Target, a DinB-like domain-containing protein from Planctomycetota: MRPAVTEYAPFYGTYIDLVSEADILPAMSEQLSEVLSFFRRVPEAQGDVCHPPYTWTVKDVIGHLTDGERVFGYRALRFARGDTTPLAGFDEGPYVKAAESARLTLADVVSEYEAARRSNLWLFRNLPEAAWARAGIASDNLVTVRALAYIVVGHTRHHTAILRKRLTAG

Starting binder, a 68-residue minibinder: MTPEEYKEKHPNTVAYFEKKAKKSPKIAELLEKYIEQKAKAKGYKGKSPAQIEAYRLYQLLFEEIKKL

In silico complex, binder last:
Amino acid sequence: MRPAVTEYAPFYGTYIDLVSEADILPAMSEQLSEVLSFFRRVPEAQGDVCHPPYTWTVKDVIGHLTDGERVFGYRALRFARGDTTPLAGFDEGPYVKAAESARLTLADVVSEYEAARRSNLWLFRNLPEAAWARAGIASDNLVTVRALAYIVVGHTRHHTAILRKRLTAG
Amino acid sequence: MTPEEYKEKHPNTVAYFEKKAKKSPKIAELLEKYIEQKAKAKGYKGKSPAQIEAYRLYQLLFEEIKKL
Repeated sequence: MRPAVTEYAPFYGTYIDLVSEADILPAMSEQLSEVLSFFRRVPEAQGDVCHPPYTWTVKDVIGHLTDGERVFGYRALRFARGDTTPLAGFDEGPYVKAAESARLTLADVVSEYEAARRSNLWLFRNLPEAAWARAGIASDNLVTVRALAYIVVGHTRHHTAILRKRLTAG
Repeated sequence: MTPEEYKEKHPNTVAYFEKKAKKSPKIAELLEKYIEQKAKAKGYKGKSPAQIEAYRLYQLLFEEIKKL
């Protein structure tokens, strides 16, 4: 069941509105297959390319997706366990810069994303039914566990749509 | 900031709690106090009296919501 608009901060609408699926676990699993097929077709040489006006390379974007998997997954874990301790936000720009993804092969960056998504799939798959409605405050805004699952799928959908356009425009 | 300014910056969070508050006068009382303390707080860093009290009220809000 899709989260109601009260279950997340308005800016997450950018991601959640991209996810029409009522059953989020199949969507999350099917998306992994789809995006891995896409990522693995990207030539290694394209990994360090920036496409103006974008300032992130292909590796930077995929690394950011992995950061999102970890941060959104951690929020989901904490709130699913009934731990409502407020959680800090994060600044994606400094995270991407600090990762220095140019040191890594595109293949390894993609493998890290795969591992993070598979971990989140098991996290959400193993939740008791009651946990999906649980909530907490992250980055000073309420978010439910259900909304976090939708954010995970929508976040990847958002960025991969942009990457597809960048890589096919040339 | 004022409580009204806080609500404008966090409209969906406030709406979530207001929906619960309609079911419980205790939640409504806690929510009013929570928003008041959040509006006084100077952000995440530092342990101001308002932030400490907001956190206490936050915990009480969720304990009462569990009872619904």

All structures and binding outcomes described here were predicted computationally, and none was measured.

## Variant 1: F17W

The F17W binder was predicted to bind more weakly than the starting design, which remained the current lead. F17, in the binder's second helix, had packed against L142 on a strand of the target. With tryptophan there, the binder could not be placed reliably, so its new contacts were unknown. The larger indole ring may have been too bulky for the space beside L142.

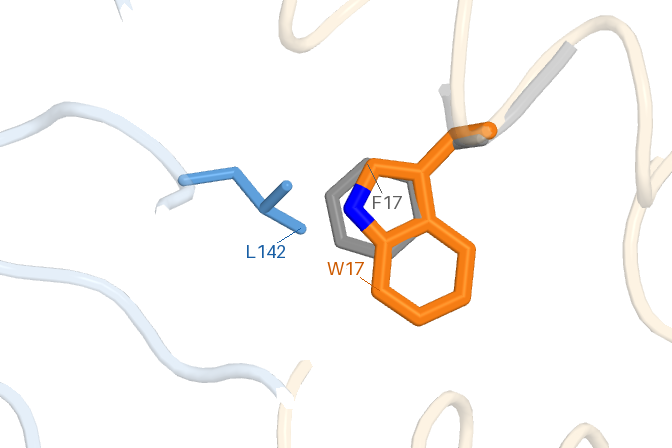
F17W laid onto the earlier design's pose near target L142, with the old side chain in gray, the new one in orange and the target's residues in blue. These views use one predicted model apiece and draw its polar contacts as dashes; the text counts only contacts that most of the models share.

## Variant 2: Y16I

Carrying Y16I, the binder was probably weaker than the current lead. Y16, also in helix 2, had rested against both T6 and L142 of the target, linking a helix to a strand. The isoleucine variant had no dependable bound structure. A shorter, branched side chain plausibly could not span those residues as the flat ring had.

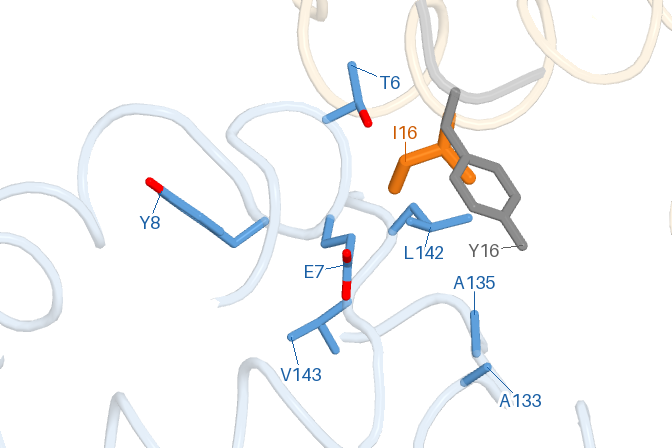
Y16I overlaid on the earlier design's pose, with target residues including T6, Y8, A135 and L142.

## Variant 3: K38E

With K38E, the binder was expected to bind less tightly than the current lead. K38, in helix 3, had formed a salt bridge with D140 in a target loop. The variant's position on the target was uncertain, but the charges suggested an explanation: glutamate would replace that attraction with repulsion between acidic side chains.

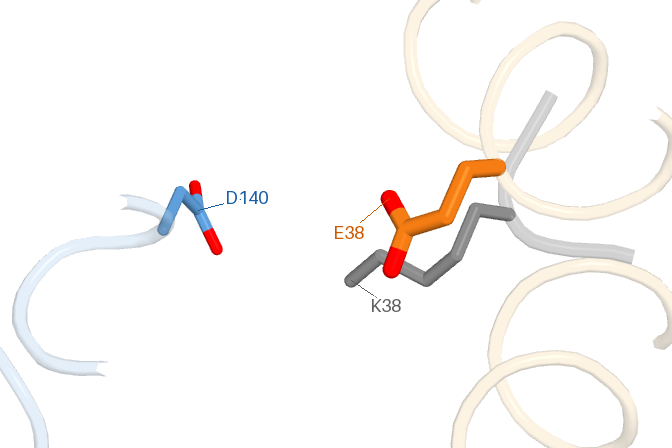
K38E shown with target D140.

## Variant 4: Y16F and Y58D

According to the prediction, the variant with Y16F and Y58D bound the target worse than the current lead. Binder Y58, in helix 4, had hydrogen-bonded to the backbone of target T84 and I137 and packed against T84, P86 and I137. Y16 had lain against target T6 and L142. No trustworthy complex emerged for the variant.

Phenylalanine kept the ring at position 16 and removed only the hydroxyl, whereas aspartate at 58 gave up both the ring and its reach. Y58D was therefore the likelier cause on chemical grounds, although neither mutation was tested alone.

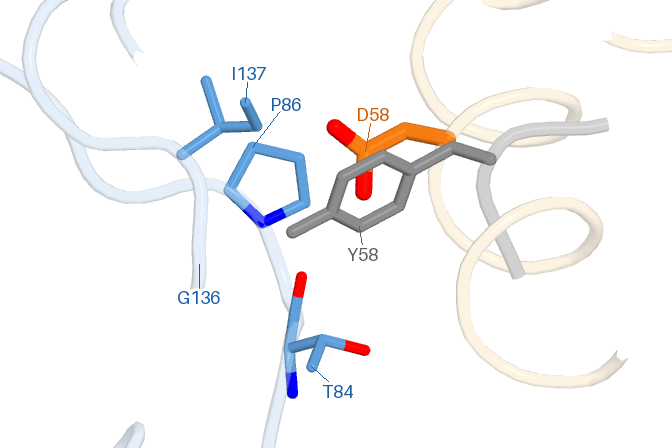
Y58D shown with target T84, P86, G136 and I137.

## Variant 5: Y6R

Predicted binding after Y6R moved downward relative to the current lead. The binder's Y6, in helix 1, had made no consistent contact with the target, yet the arginine variant could not be positioned with confidence. The contacts did not explain this result. The tyrosine may have helped support the binder's own fold.

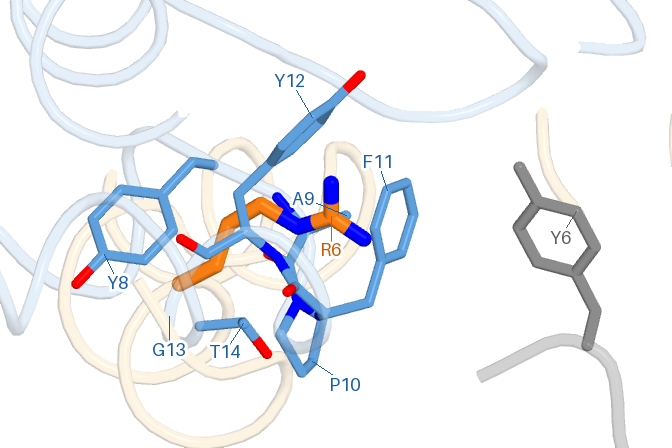
Y6R placed on the earlier design's pose, with target residues Y8 through T14.

## Variant 6: N12H and T13Q

The binder with N12H and T13Q was modelled as binding more weakly than the current lead. Both positions lay early in helix 2. N12 had hydrogen-bonded to the backbone of target V5 and Y8 and packed against P10, while T13 had hydrogen-bonded to the backbone of target L142 and also packed against that residue.

The variant's binding mode was unresolved. Hydrogen bonds to a backbone demand precise distances and angles, so larger side chains may have missed them despite being polar. The effects of the two mutations could not be separated.

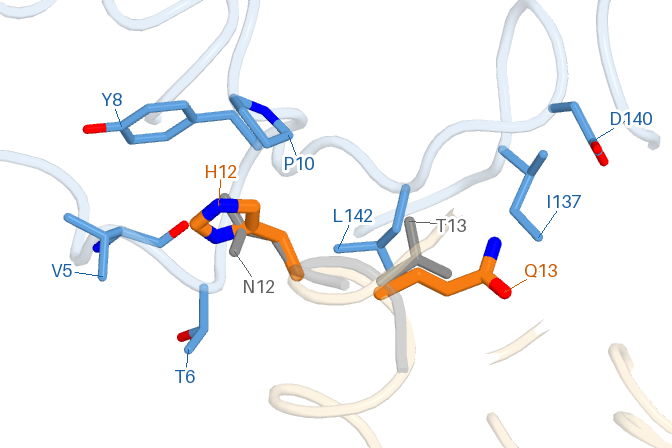
N12H and T13Q shown with target residues including V5, Y8, P10 and L142.

## Variant 7: N12F

Carrying N12F, the binder probably held the target more weakly than the current lead did, and it had no reliable placement. Phenylalanine offered a nonpolar surface that might have suited target P10, but its side chain could not hydrogen-bond to the backbone of V5 and Y8. The result suggested that extra hydrophobic bulk was no substitute for the asparagine amide.

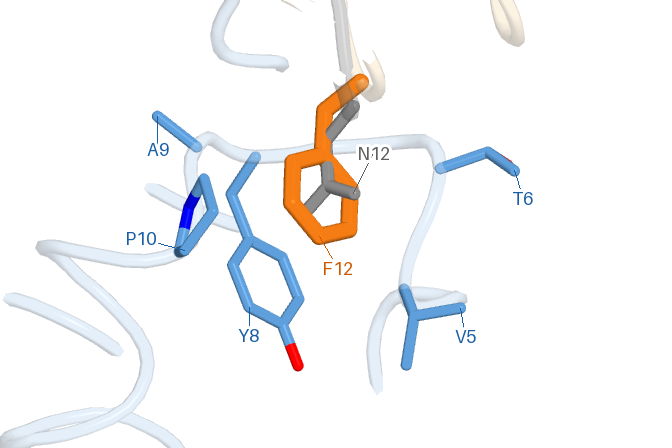
N12F shown with target V5, T6, Y8, A9 and P10.

## Variant 8: F62K

With F62K, binding was expected to be less tight than in the current lead. F62, in the binder's fourth helix, had packed against target T84 and A135. The lysine variant gave no convincing bound arrangement. Its charged tip would probably have been costly to bury against this small, uncharged patch.

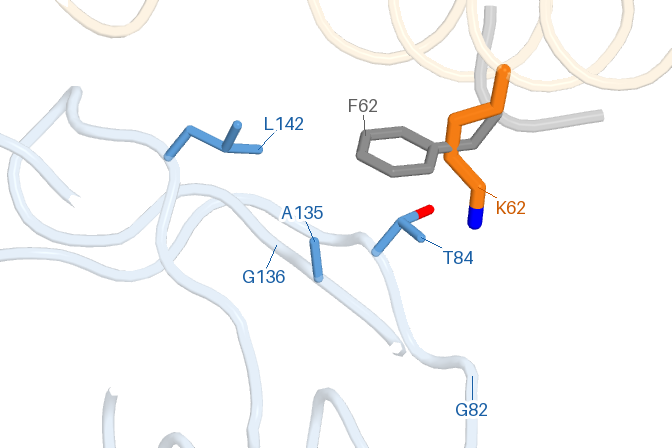
F62K shown with target G82, T84, A135, G136 and L142.

## Variant 9: F62L

According to the prediction, the F62L variant bound worse than the current lead. Leucine kept the position nonpolar, but the complex was again too uncertain to show whether the packing on target T84 and A135 survived. Hydrophobicity alone seemed insufficient, and leucine's short, forked shape may have fitted poorly.

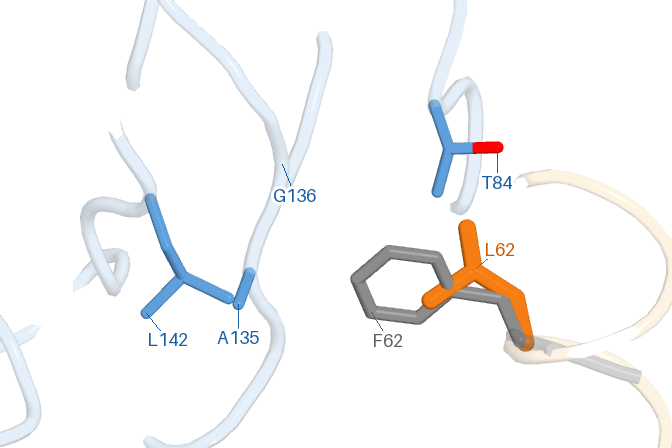
F62L superimposed on the earlier design's pose, with target T84, A135, G136 and L142.

## Variant 10: N12G

Modelled binding after N12G fell relative to the current lead. Glycine removed the side chain that had met target V5, Y8 and P10, and the variant lacked a well-defined position on the target. Glycine can also loosen a helix. Since both enlarging and removing this side chain had lowered predicted binding, the size and hydrogen bonding of asparagine appeared to matter.

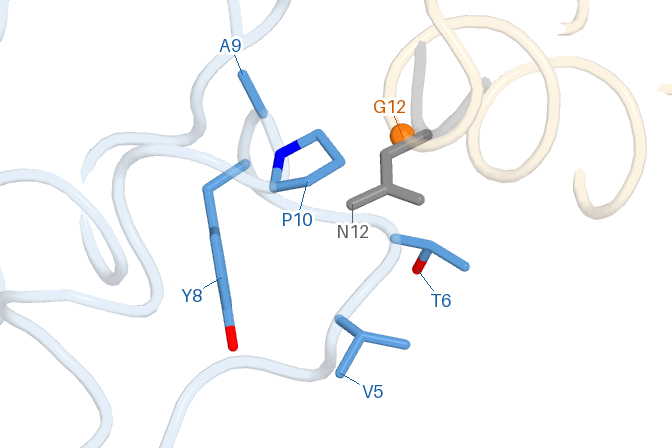
N12G shown with target V5, T6, Y8, A9 and P10.

## Variant 11: F62M

The F62M binder was predicted to bind much more strongly than the current lead. Where phenylalanine had packed against target T84 and A135, methionine packed against T84 only, so added contacts did not explain the gain.

Methionine is nonpolar, unbranched and flexible. It may have settled against T84 more easily than a rigid ring or a forked leucine, without bringing the charge of lysine. This variant became the current lead, and F62M was carried forward.

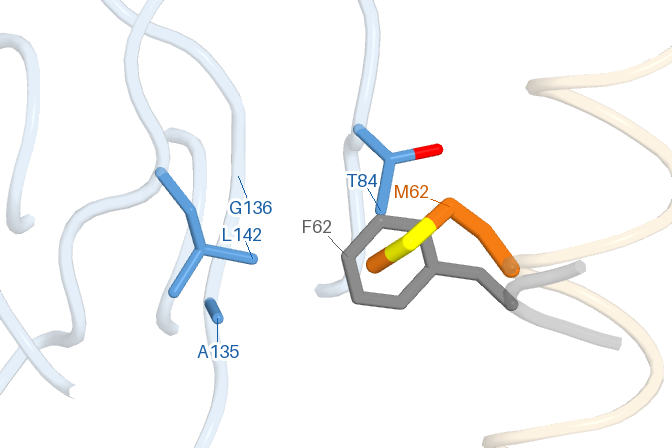
F62M shown with target T84, A135, G136 and L142.

## Variant 12: Y16L

Carrying Y16L, the binder was probably far weaker than the current lead. The tyrosine's packing against target T6 and L142 was given up, and no credible complex was obtained with leucine. Together with Y16I, this suggested that a branched aliphatic side chain could not supply the reach or flat surface of tyrosine.

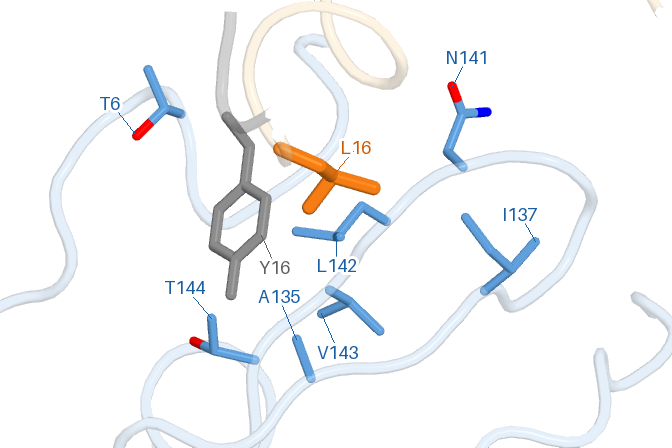
Y16L laid onto the earlier design's pose, with target residues including T6, I137, N141 and L142.

## Variant 13: P3V and L60E

With P3V and L60E, the binder was expected to bind more tightly than the current lead. Neither position 3, in helix 1, nor position 60, in helix 4, touched the target consistently before or after the change, so the contacts offered no explanation. An indirect effect on the binder's shape or surface charge was possible, and neither mutation could be credited individually. Both were kept, alongside F62M, in the new current lead.

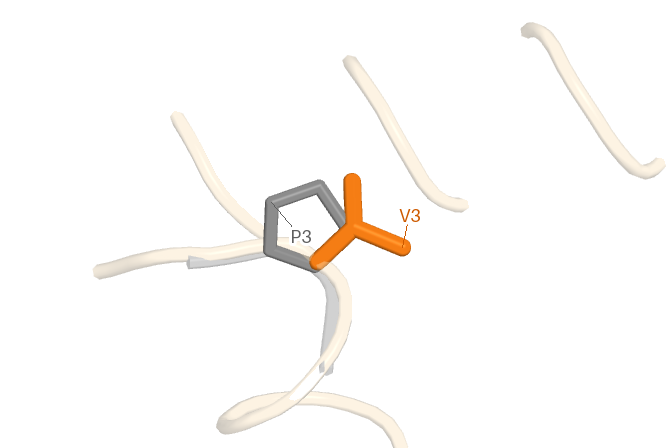
P3V, with no target residue close enough to be drawn.

## Variant 14: K19L

According to the prediction, the K19L variant bound the target better than the current lead. K19, in helix 2, had had no persistent contact with the target, whereas L19 packed against target T6. Binder A15 lost its own contact with T6 at the same time.

Leucine, about a helical turn from Y16, probably covered the threonine's methyl group better than the small alanine had. K19L joined the three retained mutations in the current lead.

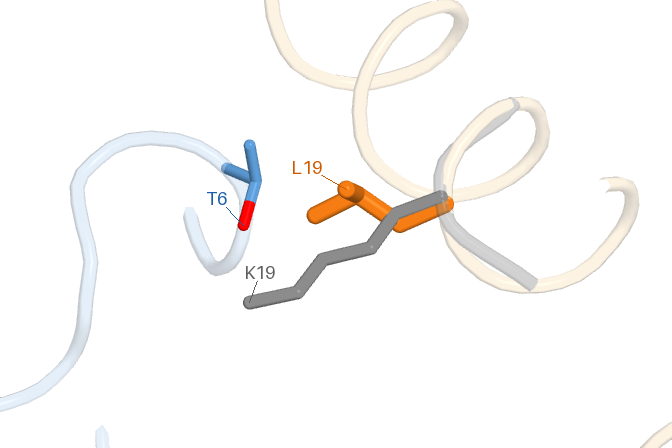
K19L shown with target T6.

## Variant 15: M62I

Predicted binding after M62I dropped sharply relative to the current lead. M62 had packed against target T84, while the isoleucine variant could not be located reliably on the target. Isoleucine is similarly hydrophobic, but it is shorter and branches next to the backbone. The outcome supported the inference that this site suited a long, flexible, uncharged side chain.

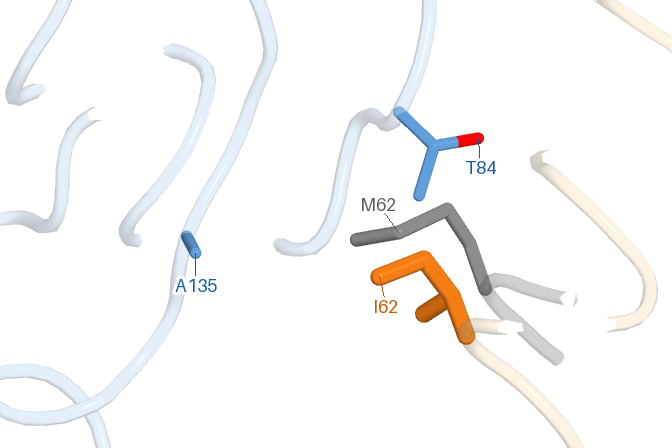
M62I shown with target T84 and A135.

## Variant 16: N12D and M62F

The binder with N12D and M62F was modelled as binding much more weakly than the current lead. In that lead, N12 had hydrogen-bonded to the backbone of target V5 and Y8 and packed against V5, T6 and P10, and M62 had rested on target T84. The variant's contacts could not be determined with confidence.

Aspartate resembles asparagine in shape, but it is charged and its side chain normally cannot donate a hydrogen bond. M62F, meanwhile, reversed the earlier large gain and might have accounted for the loss by itself, so the contribution of N12D remained unclear.

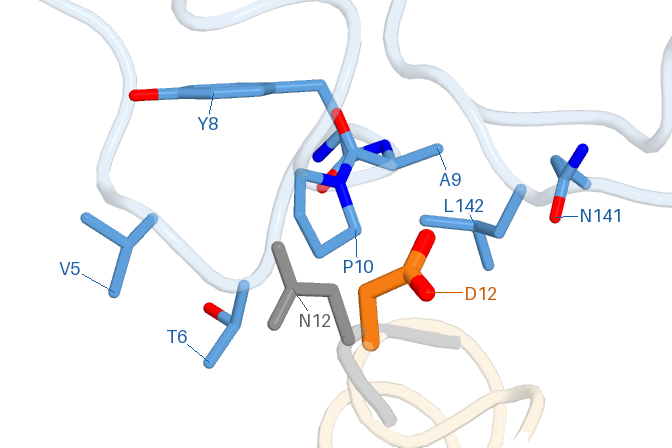
N12D shown with target residues including V5, T6, Y8 and P10.

## What the predictions favored

The best design overall was variant 14, carrying P3V, K19L, L60E and F62M. Its interface was modelled with confidence, and it was predicted to bind far better than the starting design.

Final sequence: MTVEEYKEKHPNTVAYFELKAKKSPKIAELLEKYIEQKAKAKGYKGKSPAQIEAYRLYQELMEEIKKL

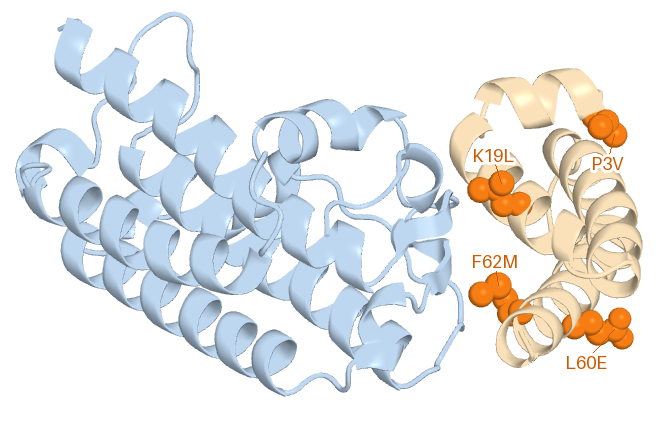
The whole final complex, with the target in pale blue, the binder in pale orange and the side chains that differ from the start as orange spheres.

Along helix 2, the predictions favored compact polar side chains where the binder met the target's backbone: N12 at V5 and Y8, and T13 at L142 and the neighboring N141. They favored nonpolar packing farther along, with Y16 spanning target T6 and L142, F17 on L142 and L19 on T6. Target D140 suited a positive partner at binder position 38.

On helix 4, the favored arrangement had Y58 lying against target T84, P86 and I137 and hydrogen-bonding to the T84 backbone, with a flexible methionine at 62 also on T84. Binder H10 (at target D140 and N141), P11 (at P10), Y55 (at P86) and K66 (at the G82 backbone) completed the interface but were never varied.

The predictions argued against phenylalanine or glycine at binder position 12, branched aliphatic residues at 16, tryptophan at 17, a negative charge at 38, and branched, aromatic or positively charged residues at 62. They also favored keeping binder Y6, even though it made no lasting contact with the target.